Client: The target is an LSM domain-containing protein from Streptosporangiaceae, possibly just one domain of it: MADVDVWMYELSSVEGKQQRVTVHLHGGQSLKGAVVQLDRTRNTVVLDEYAHGSASTRHASPVHTILLTAIQAVTIHQEE
The starting design is this antibody Fv: VH: EVQLVQSGAEVKKPGASVKVSCKASGYRFTLYTRYWVRQAPGQGLEWIGEIFALLDDTNFNEKFKSRATLTVDTSTSTAYLELSSLRSEDTAVYYCARGSGMAYWGQGTLVTVSS VL: DIQMTQSPSSLSASVGDRVTITCKASQNITFFLAWFQQKPGKAPKGLIRSADILESGVPSRFSGSGSGTDFTLTISSLQPEDFATYYCQQSDSLPLTFGQGTKVEIK

A model of the two together, with the target as the first chain:
Amino acid sequence: MADVDVWMYELSSVEGKQQRVTVHLHGGQSLKGAVVQLDRTRNTVVLDEYAHGSASTRHASPVHTILLTAIQAVTIHQEE
Amino acid sequence: EVQLVQSGAEVKKPGASVKVSCKASGYRFTLYTRYWVRQAPGQGLEWIGEIFALLDDTNFNEKFKSRATLTVDTSTSTAYLELSSLRSEDTAVYYCARGSGMAYWGQGTLVTVSS
Amino acid sequence: DIQMTQSPSSLSASVGDRVTITCKASQNITFFLAWFQQKPGKAPKGLIRSADILESGVPSRFSGSGSGTDFTLTISSLQPEDFATYYCQQSDSLPLTFGQGTKVEIK
Repeated sequence: MADVDVWMYELSSVEGKQQRVTVHLHGGQSLKGAVVQLDRTRNTVVLDEYAHGSASTRHASPVHTILLTAIQAVTIHQEE
Repeated sequence: EVQLVQSGAEVKKPGASVKVSCKASGYRFTLYTRYWVRQAPGQGLEWIGEIFALLDDTNFNEKFKSRATLTVDTSTSTAYLELSSLRSEDTAVYYCARGSGMAYWGQGTLVTVSS
Repeated sequence: DIQMTQSPSSLSASVGDRVTITCKASQNITFFLAWFQQKPGKAPKGLIRSADILESGVPSRFSGSGSGTDFTLTISSLQPEDFATYYCQQSDSLPLTFGQGTKVEIK
């Protein structure tokens, strides 16, 4: 099981940026988006699936609140 | 562009209340924690508390918990700090800041408490 | 509550100098440490998150290091715009707490 602190550190480098990640959950599901906010108190991360767009698309964009303890792996995609 | 615009300076008497607003633009308001921090003249920074509208969650510094109220109005993208039972030592600049490690700050609101 | 103690409280330096500011936590906070810069009459500005990660748009002359209880902010070659007060802040546990600040002044 990955240490929650490892995910906090790795994701903090892209927090609040437009860089995209894929979060691989236990059980095989994957969630994609930009890292919106890490929450140390709750040990969660919020992903915004279409965050590379703009504020004008935010109402349509799915967001995911993920417990860091549910994360099996993280892919941080290269910027173009 | 991310902006946090706070209400104007206030002068209050001891025992009164003050309500400071923090209007957000340029981002999805509910997705980020709003922090409130104050700074007395010539002093350092003191965390008052935080509100996270997405999860309907608030946390307070125990020092302020009995006197502070944090609310949001999502229709106007505005957060509020209300501080009651004011004393002279509450004289400070009150800041709001947005999550992602308090990366974005409002311009500050001076609250002066004097008799 | 976790106390954050900065050293020194103030320092005088010249443009081009290497400046080092330290921050000590009263208990282990791993890497949950941020640095902020504040100029007179202005709101603080984030410099570093997670002990050593530069915020966007922050010049590369700023760097952070440390983990556990002892942390350092370094300015490799001080510029005129760097004269300010610097604060460390822990985010490991509530209440969030700041160091008392370090004022960097013109020599």

Consultant: All structures here are predicted, and every change in binding is judged by a computed score for the interface rather than by experiment.

Client: Numbering each chain sequentially, with H: and L: for the antibody's heavy and light chains and no prefix for the target, what does H:Leu31 to Glu do?

Consultant: The mutant is predicted to bind far more weakly. H:Leu31, in CDR-H1, rests against Val36 and Val63 on the target's strands. With Glu, no reliable bound structure emerges. A carboxylate probably suits those valines poorly, since burying it means shedding water with no opposite charge in return.

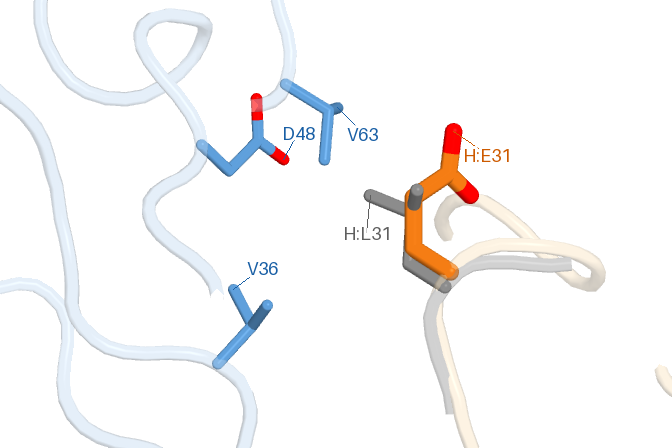
H:Leu31 to Glu is shown with Val36, Asp48 and Val63, the old side chain in gray, the new one in orange and target residues in blue. Dashes in these pictures mark polar contacts in a single prediction; a bond that most other predictions lack is treated as absent in the text.

Client: And H:Leu31 to Tyr?

Consultant: That is strongly unfavorable in the computation, and again the docking is uncertain. Tyr is uncharged, so charge alone cannot account for both results. I infer that the two valines favor a nonpolar side chain of about leucine's size and shape.

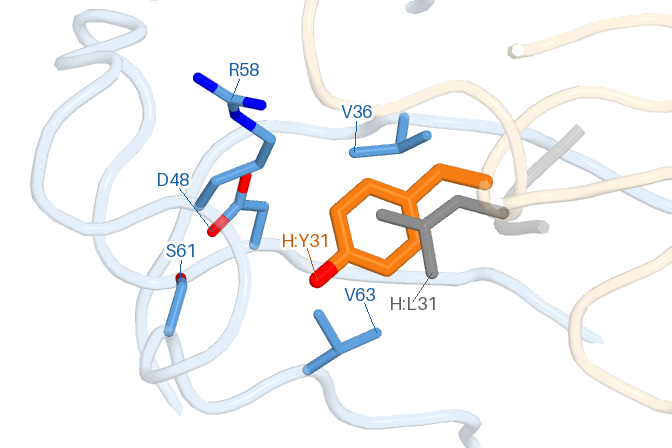
H:Leu31 to Tyr appears beside Val36, Asp48, Arg58, Ser61 and Val63.

Client: What about H:Arg28 to Leu?

Consultant: Computed binding goes down sharply. This CDR-H1 arginine forms a salt bridge with Asp48, lies against Arg58 and hydrogen bonds to the loop backbone at Arg58 and Ser61. Leucine's side chain offers neither charge nor hydrogen bonds, which may be why the mutant has no dependable placement on the target.

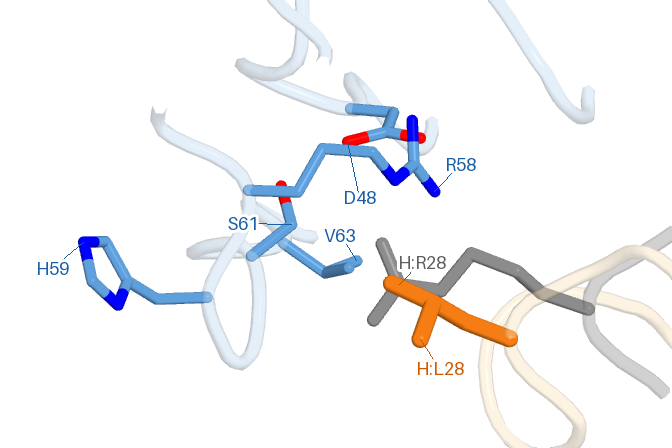
H:Arg28 to Leu is drawn with Asp48, Arg58, His59, Ser61 and Val63.

Client: How does L:Arg49 to Lys fare?

Consultant: It is inferior by the score. This framework arginine hydrogen bonds to the backbone of Ser12 and Glu15 and forms a salt bridge with Glu15. Lys keeps the backbone bonds, but the bridge goes and the binder shifts. Positive charge alone seems insufficient; arginine's longer reach and broad guanidinium group may matter.

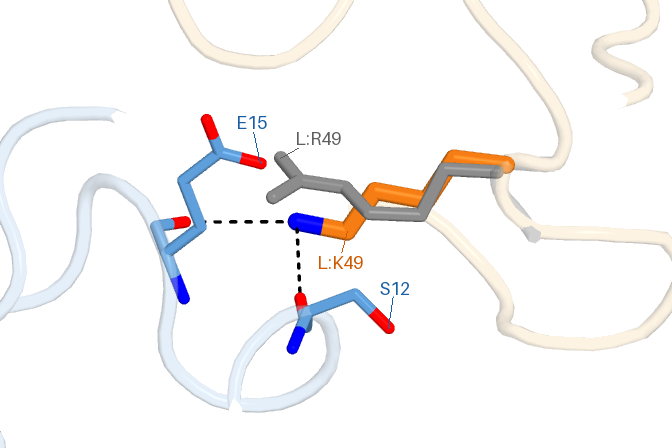
L:Arg49 to Lys is shown next to Ser12 and Glu15.

Client: What happens with H:Gly101 to Pro?

Consultant: It is predicted to be highly deleterious. H:Gly101, in CDR-H3, has no consistent target contact, and the mutant gives no trustworthy complex, so contacts don't explain this. Proline restricts the backbone and might distort the loop carrying H:Ser100, which does touch the target.

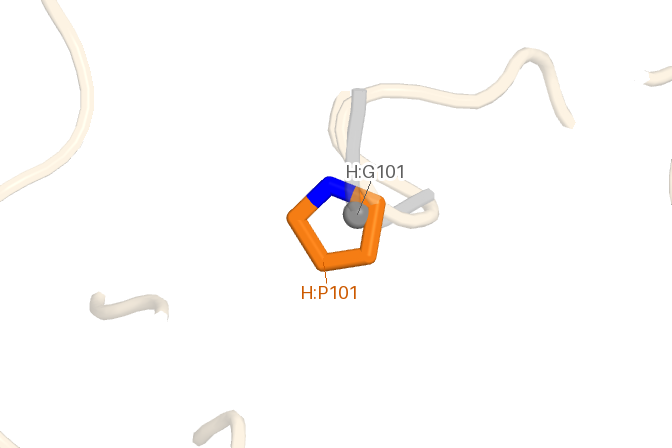
H:Gly101 to Pro is shown with no target residue near enough to draw.

Client: And L:Asp92 to Trp?

Consultant: This mutant is far inferior by the score. L:Asp92, in CDR-L3, makes a salt bridge with Arg40 in a target loop. Trp removes the negative charge and adds a bulky ring, and the binding mode becomes uncertain. Either effect could contribute.

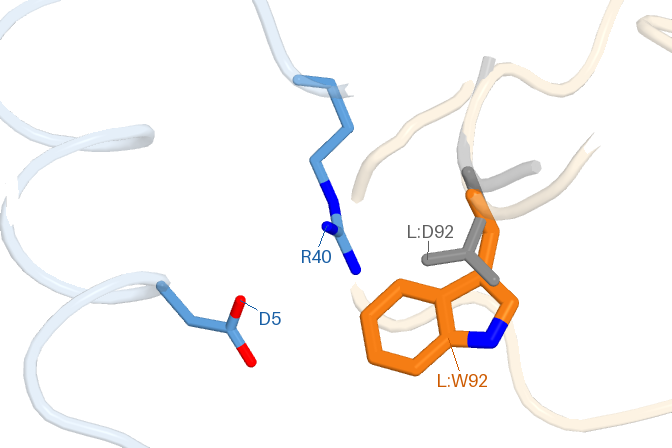
L:Asp92 to Trp appears with Asp5 and Arg40.

Client: What does H:Gly26 to Trp give?

Consultant: It is predicted to bind more tightly, and it replaces the starting sequence as the working design. Neither Gly nor Trp at this CDR-H1 position touches the target consistently, so the contacts leave the gain unexplained. An effect on the loop's shape is possible, but that is conjecture.

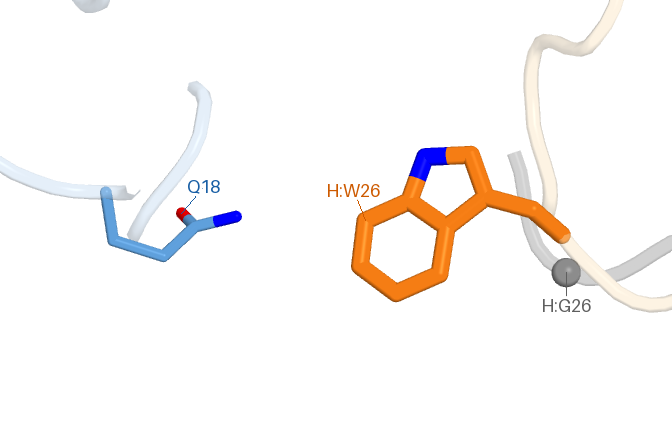
H:Gly26 to Trp is drawn with Gln18.

Client: On that background, what about H:Leu55 to Glu?

Consultant: The change is computed to be unfavorable. H:Leu55, in CDR-H2, only grazes Arg42, whereas Glu forms a salt bridge with it and a hydrogen bond to Thr65. However, neighboring H:Asp57 stops packing against Arg42 and comes close to the similarly charged Asp39. A second acid may compete for the arginine, so the new bonds apparently cost more than they return.

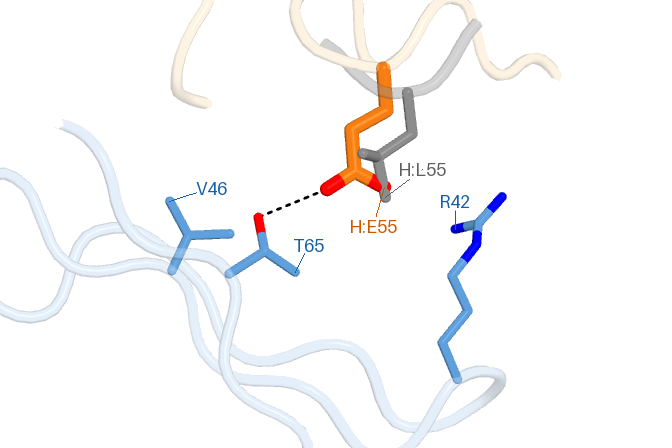
H:Leu55 to Glu is shown among Arg42, Val46 and Thr65.

Client: How about H:Phe52 to Leu?

Consultant: Computed binding goes down. In the working design, this CDR-H2 ring lies against Gln37 on a target strand. Leu loses that contact and only brushes Asp39 and Arg42. A broad, flat side chain probably covers this surface better than a smaller, branched one.

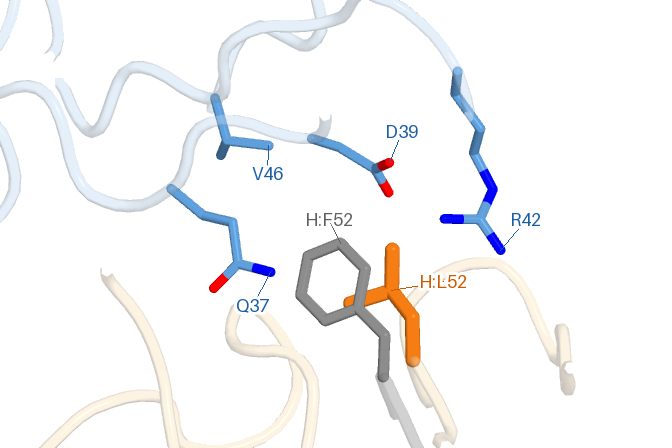
H:Phe52 to Leu appears with Gln37, Asp39, Arg42 and Val46.

Client: And H:Leu54 to Tyr?

Consultant: That is predicted to be neutral, so the working design keeps Leu. At this CDR-H2 position, Leu packs against Val46 and Tyr against Val63. Trading one valine contact for another seems to be an even exchange, suggesting more room here than at H:31.

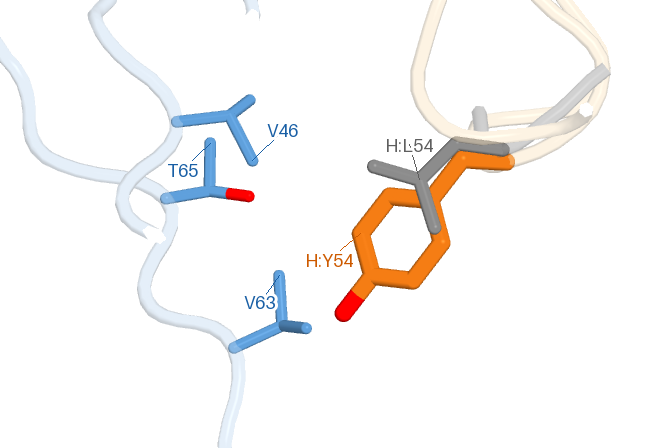
H:Leu54 to Tyr is drawn beside Val46, Val63 and Thr65.

Client: What comes of L:Phe32 to Tyr?

Consultant: The mutant is superior by the score, and L:Tyr32 joins H:Trp26 in the working design. The Phe ring, in CDR-L1, sits against Met8 and Arg40. Tyr keeps both contacts, and also packs against and hydrogen bonds to Asp5 on the target's helix. The hydroxyl likely helps because it finds a partner without giving up the ring's packing.

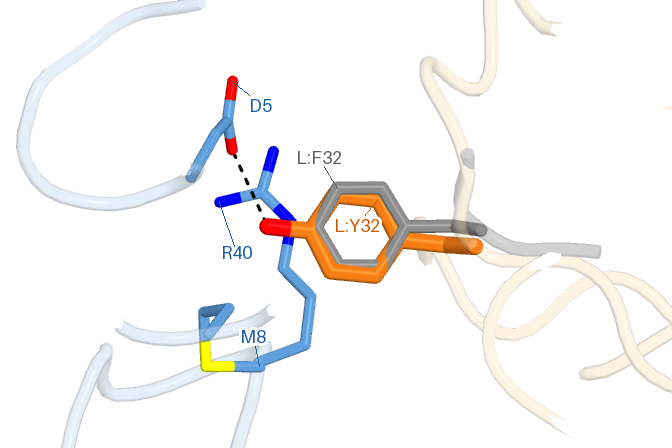
L:Phe32 to Tyr is shown with Asp5, Met8 and Arg40.

Client: What if that position goes from L:Tyr32 to Lys?

Consultant: Predicted binding is much weaker. Lys makes a salt bridge with Asp5, but the packing against Asp5, Met8 and Arg40 disappears, as does the bridge from L:Asp92 to Arg40. Taken with Phe and Tyr, this suggests that the ring matters most, perhaps partly by holding Arg40 in place.

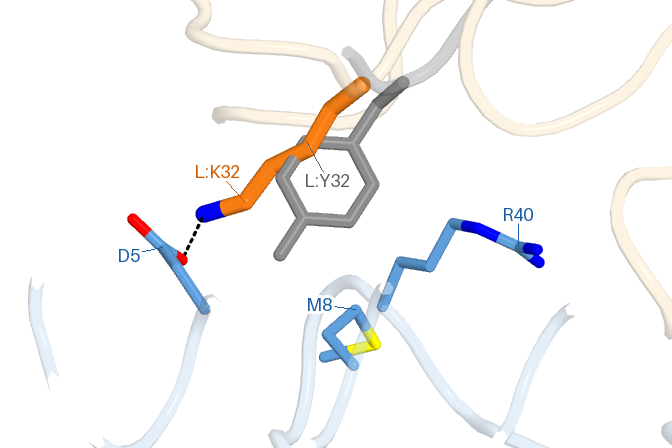
L:Tyr32 to Lys appears next to Asp5, Met8 and Arg40.

Client: And L:Asp92 to Gly?

Consultant: It is predicted to be deleterious. The salt bridge with Arg40 gives way to a hydrogen bond from the glycine backbone. Elsewhere, L:Arg49 loses its bridge to Glu15 and packs against Ser12, which L:Ile53 no longer does. Since both tiny Gly and bulky Trp fall short, the missing negative charge is a plausible common cause.

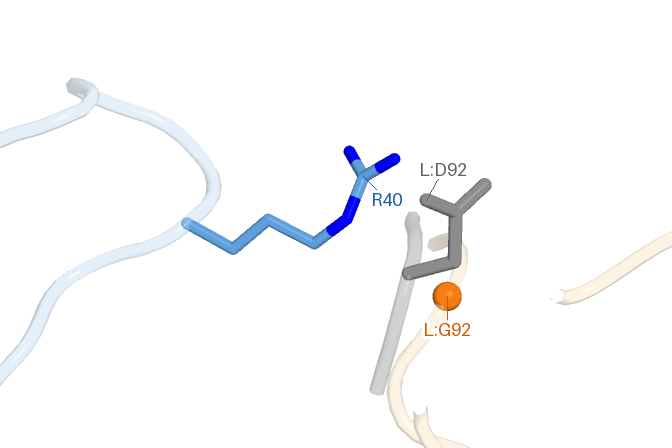
L:Asp92 to Gly is drawn with Arg40.

Client: What about H:Tyr27 to Phe together with L:Arg49 to Asp?

Consultant: The pair is computed to be unfavorable. H:Tyr27, in CDR-H1, has only glancing contact with Asp48 and Ala51, while Phe settles against Arg58 and His59. L:Asp49 loses the arginine's backbone bonds and salt bridge and puts a negative charge near Glu15. That repulsion is the likelier culprit, and Lys also fell short there, but neither change is tested alone.

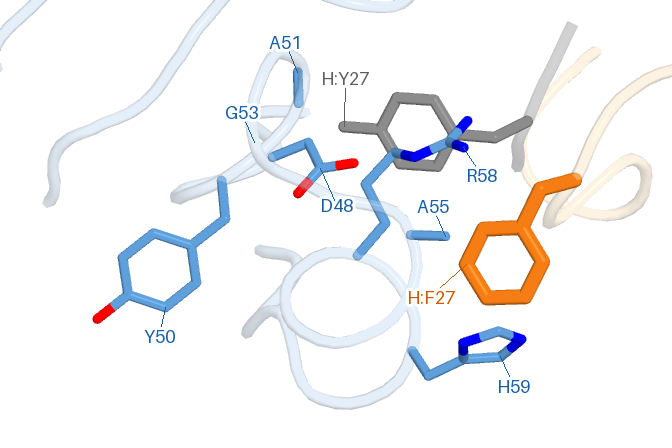
H:Tyr27 to Phe is shown with nearby residues including Asp48, Ala51, Arg58 and His59.

Client: How does L:Phe31 to His do?

Consultant: Computed binding stays about level, and Phe is retained. In CDR-L1 it packs against Met1, Asp5, Met8 and Tyr9. His keeps the packing with Met8 and Tyr9 and hydrogen bonds to the backbone of Asp5, while L:Thr30 picks up packing against Asp5. These gains may offset the smaller ring's reduced coverage.

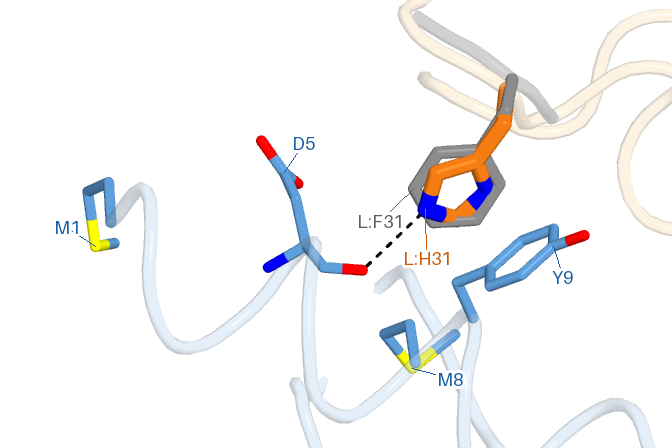
L:Phe31 to His appears with Met1, Asp5, Met8 and Tyr9.

Client: And L:Ser50 to Tyr with L:Ile53 to Pro?

Consultant: This mutant is predicted to bind more weakly. Both positions are in CDR-L2, facing the helix. L:Ser50 packs against Tyr9 and hydrogen bonds to Ser12; Tyr instead leans on Met8 and Ser12 without that bond. L:Ile53 covers Tyr9, Ser12 and Ser13, while Pro reaches only Tyr9. Either loss could matter, and their shares cannot be separated.

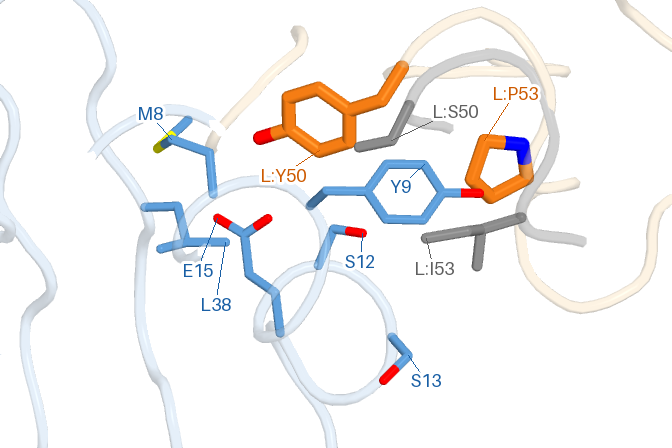
L:Ser50 to Tyr and L:Ile53 to Pro are drawn with Met8, Tyr9, Ser12, Ser13, Glu15 and Leu38.

Client: What about H:Gly101 to Ser with L:Thr30 to Ile?

Consultant: Together they are predicted to be beneficial, and both enter the working design. H:Ser101 lightly touches Glu15, where Gly had no lasting contact, and adjacent H:Ser100 gains a hydrogen bond from its backbone to Glu15 and packing against Leu38. In CDR-L1, L:Thr30 only skims Asp5, whereas Ile packs against Met1, a reasonable nonpolar match.

There are costs: H:Thr33 loses a hydrogen bond to Gln37, L:Arg49 its bridge to Glu15 and L:Ile53 its packing against Ser12, while H:Asp57 nears Asp39. The new contacts seem to outweigh these, though neither change can be credited alone. Ser leaves the backbone freer than Pro, which may explain why H:101 accommodates it.

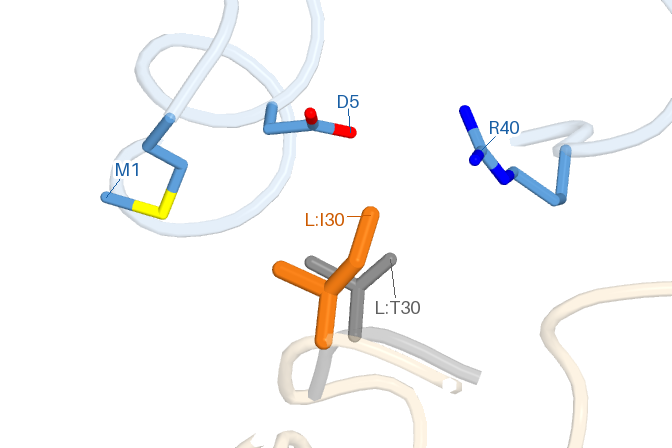
L:Thr30 to Ile is shown beside Met1, Asp5 and Arg40.

Client: Which design is best overall?

Consultant: The one combining H:Gly26 to Trp, H:Gly101 to Ser, L:Thr30 to Ile and L:Phe32 to Tyr. It is predicted to bind far more tightly than the starting design, with a confidently modelled interface.

Its sequence is: VH: EVQLVQSGAEVKKPGASVKVSCKASWYRFTLYTRYWVRQAPGQGLEWIGEIFALLDDTNFNEKFKSRATLTVDTSTSTAYLELSSLRSEDTAVYYCARGSSMAYWGQGTLVTVSS VL: DIQMTQSPSSLSASVGDRVTITCKASQNIIFYLAWFQQKPGKAPKGLIRSADILESGVPSRFSGSGSGTDFTLTISSLQPEDFATYYCQQSDSLPLTFGQGTKVEIK

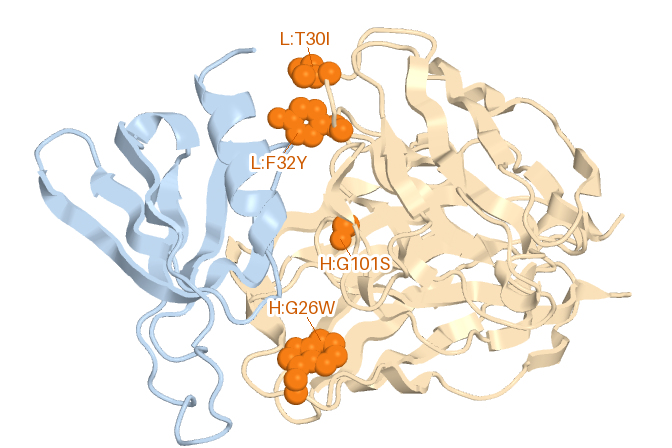
The whole final complex is shown with the target in pale blue, the binder in pale orange and side chains that differ from the start as orange spheres.

Client: So what does this target want from a binder?

Consultant: Along the target's helix, the predictions favor rings at L:31 and L:32, with Phe or His at the first and Tyr at the second, where its hydroxyl reaches Asp5. They favor keeping L:Ser50 and L:Ile53 against Tyr9 and its neighbors, and the best design also has L:Asp52 hydrogen bonding to Tyr9. On the strands, they favor Leu at H:31 against Val36 and Val63, an aromatic ring at H:52 over Gln37 and Val46, and either Leu or Tyr at H:54.

Among charged residues, they favor L:Asp92 opposite Arg40 and arginines at H:28 and L:49. In the best design those arginines keep their hydrogen bonds to the target's backbone without their original salt bridges, so their hydrogen bonding may count for more than charge pairing. H:Trp26 is favored for unclear reasons, and H:Ser101 and L:Ile30 are supported only as a pair.

The predictions disfavor charge or extra bulk at H:31, proline at H:101, a second acid beside H:Asp57 and probably an acid facing Glu15. They also warn against chasing salt bridges: both H:Glu55 and L:Lys32 gain one while disturbing existing contacts, and computed binding goes down each time.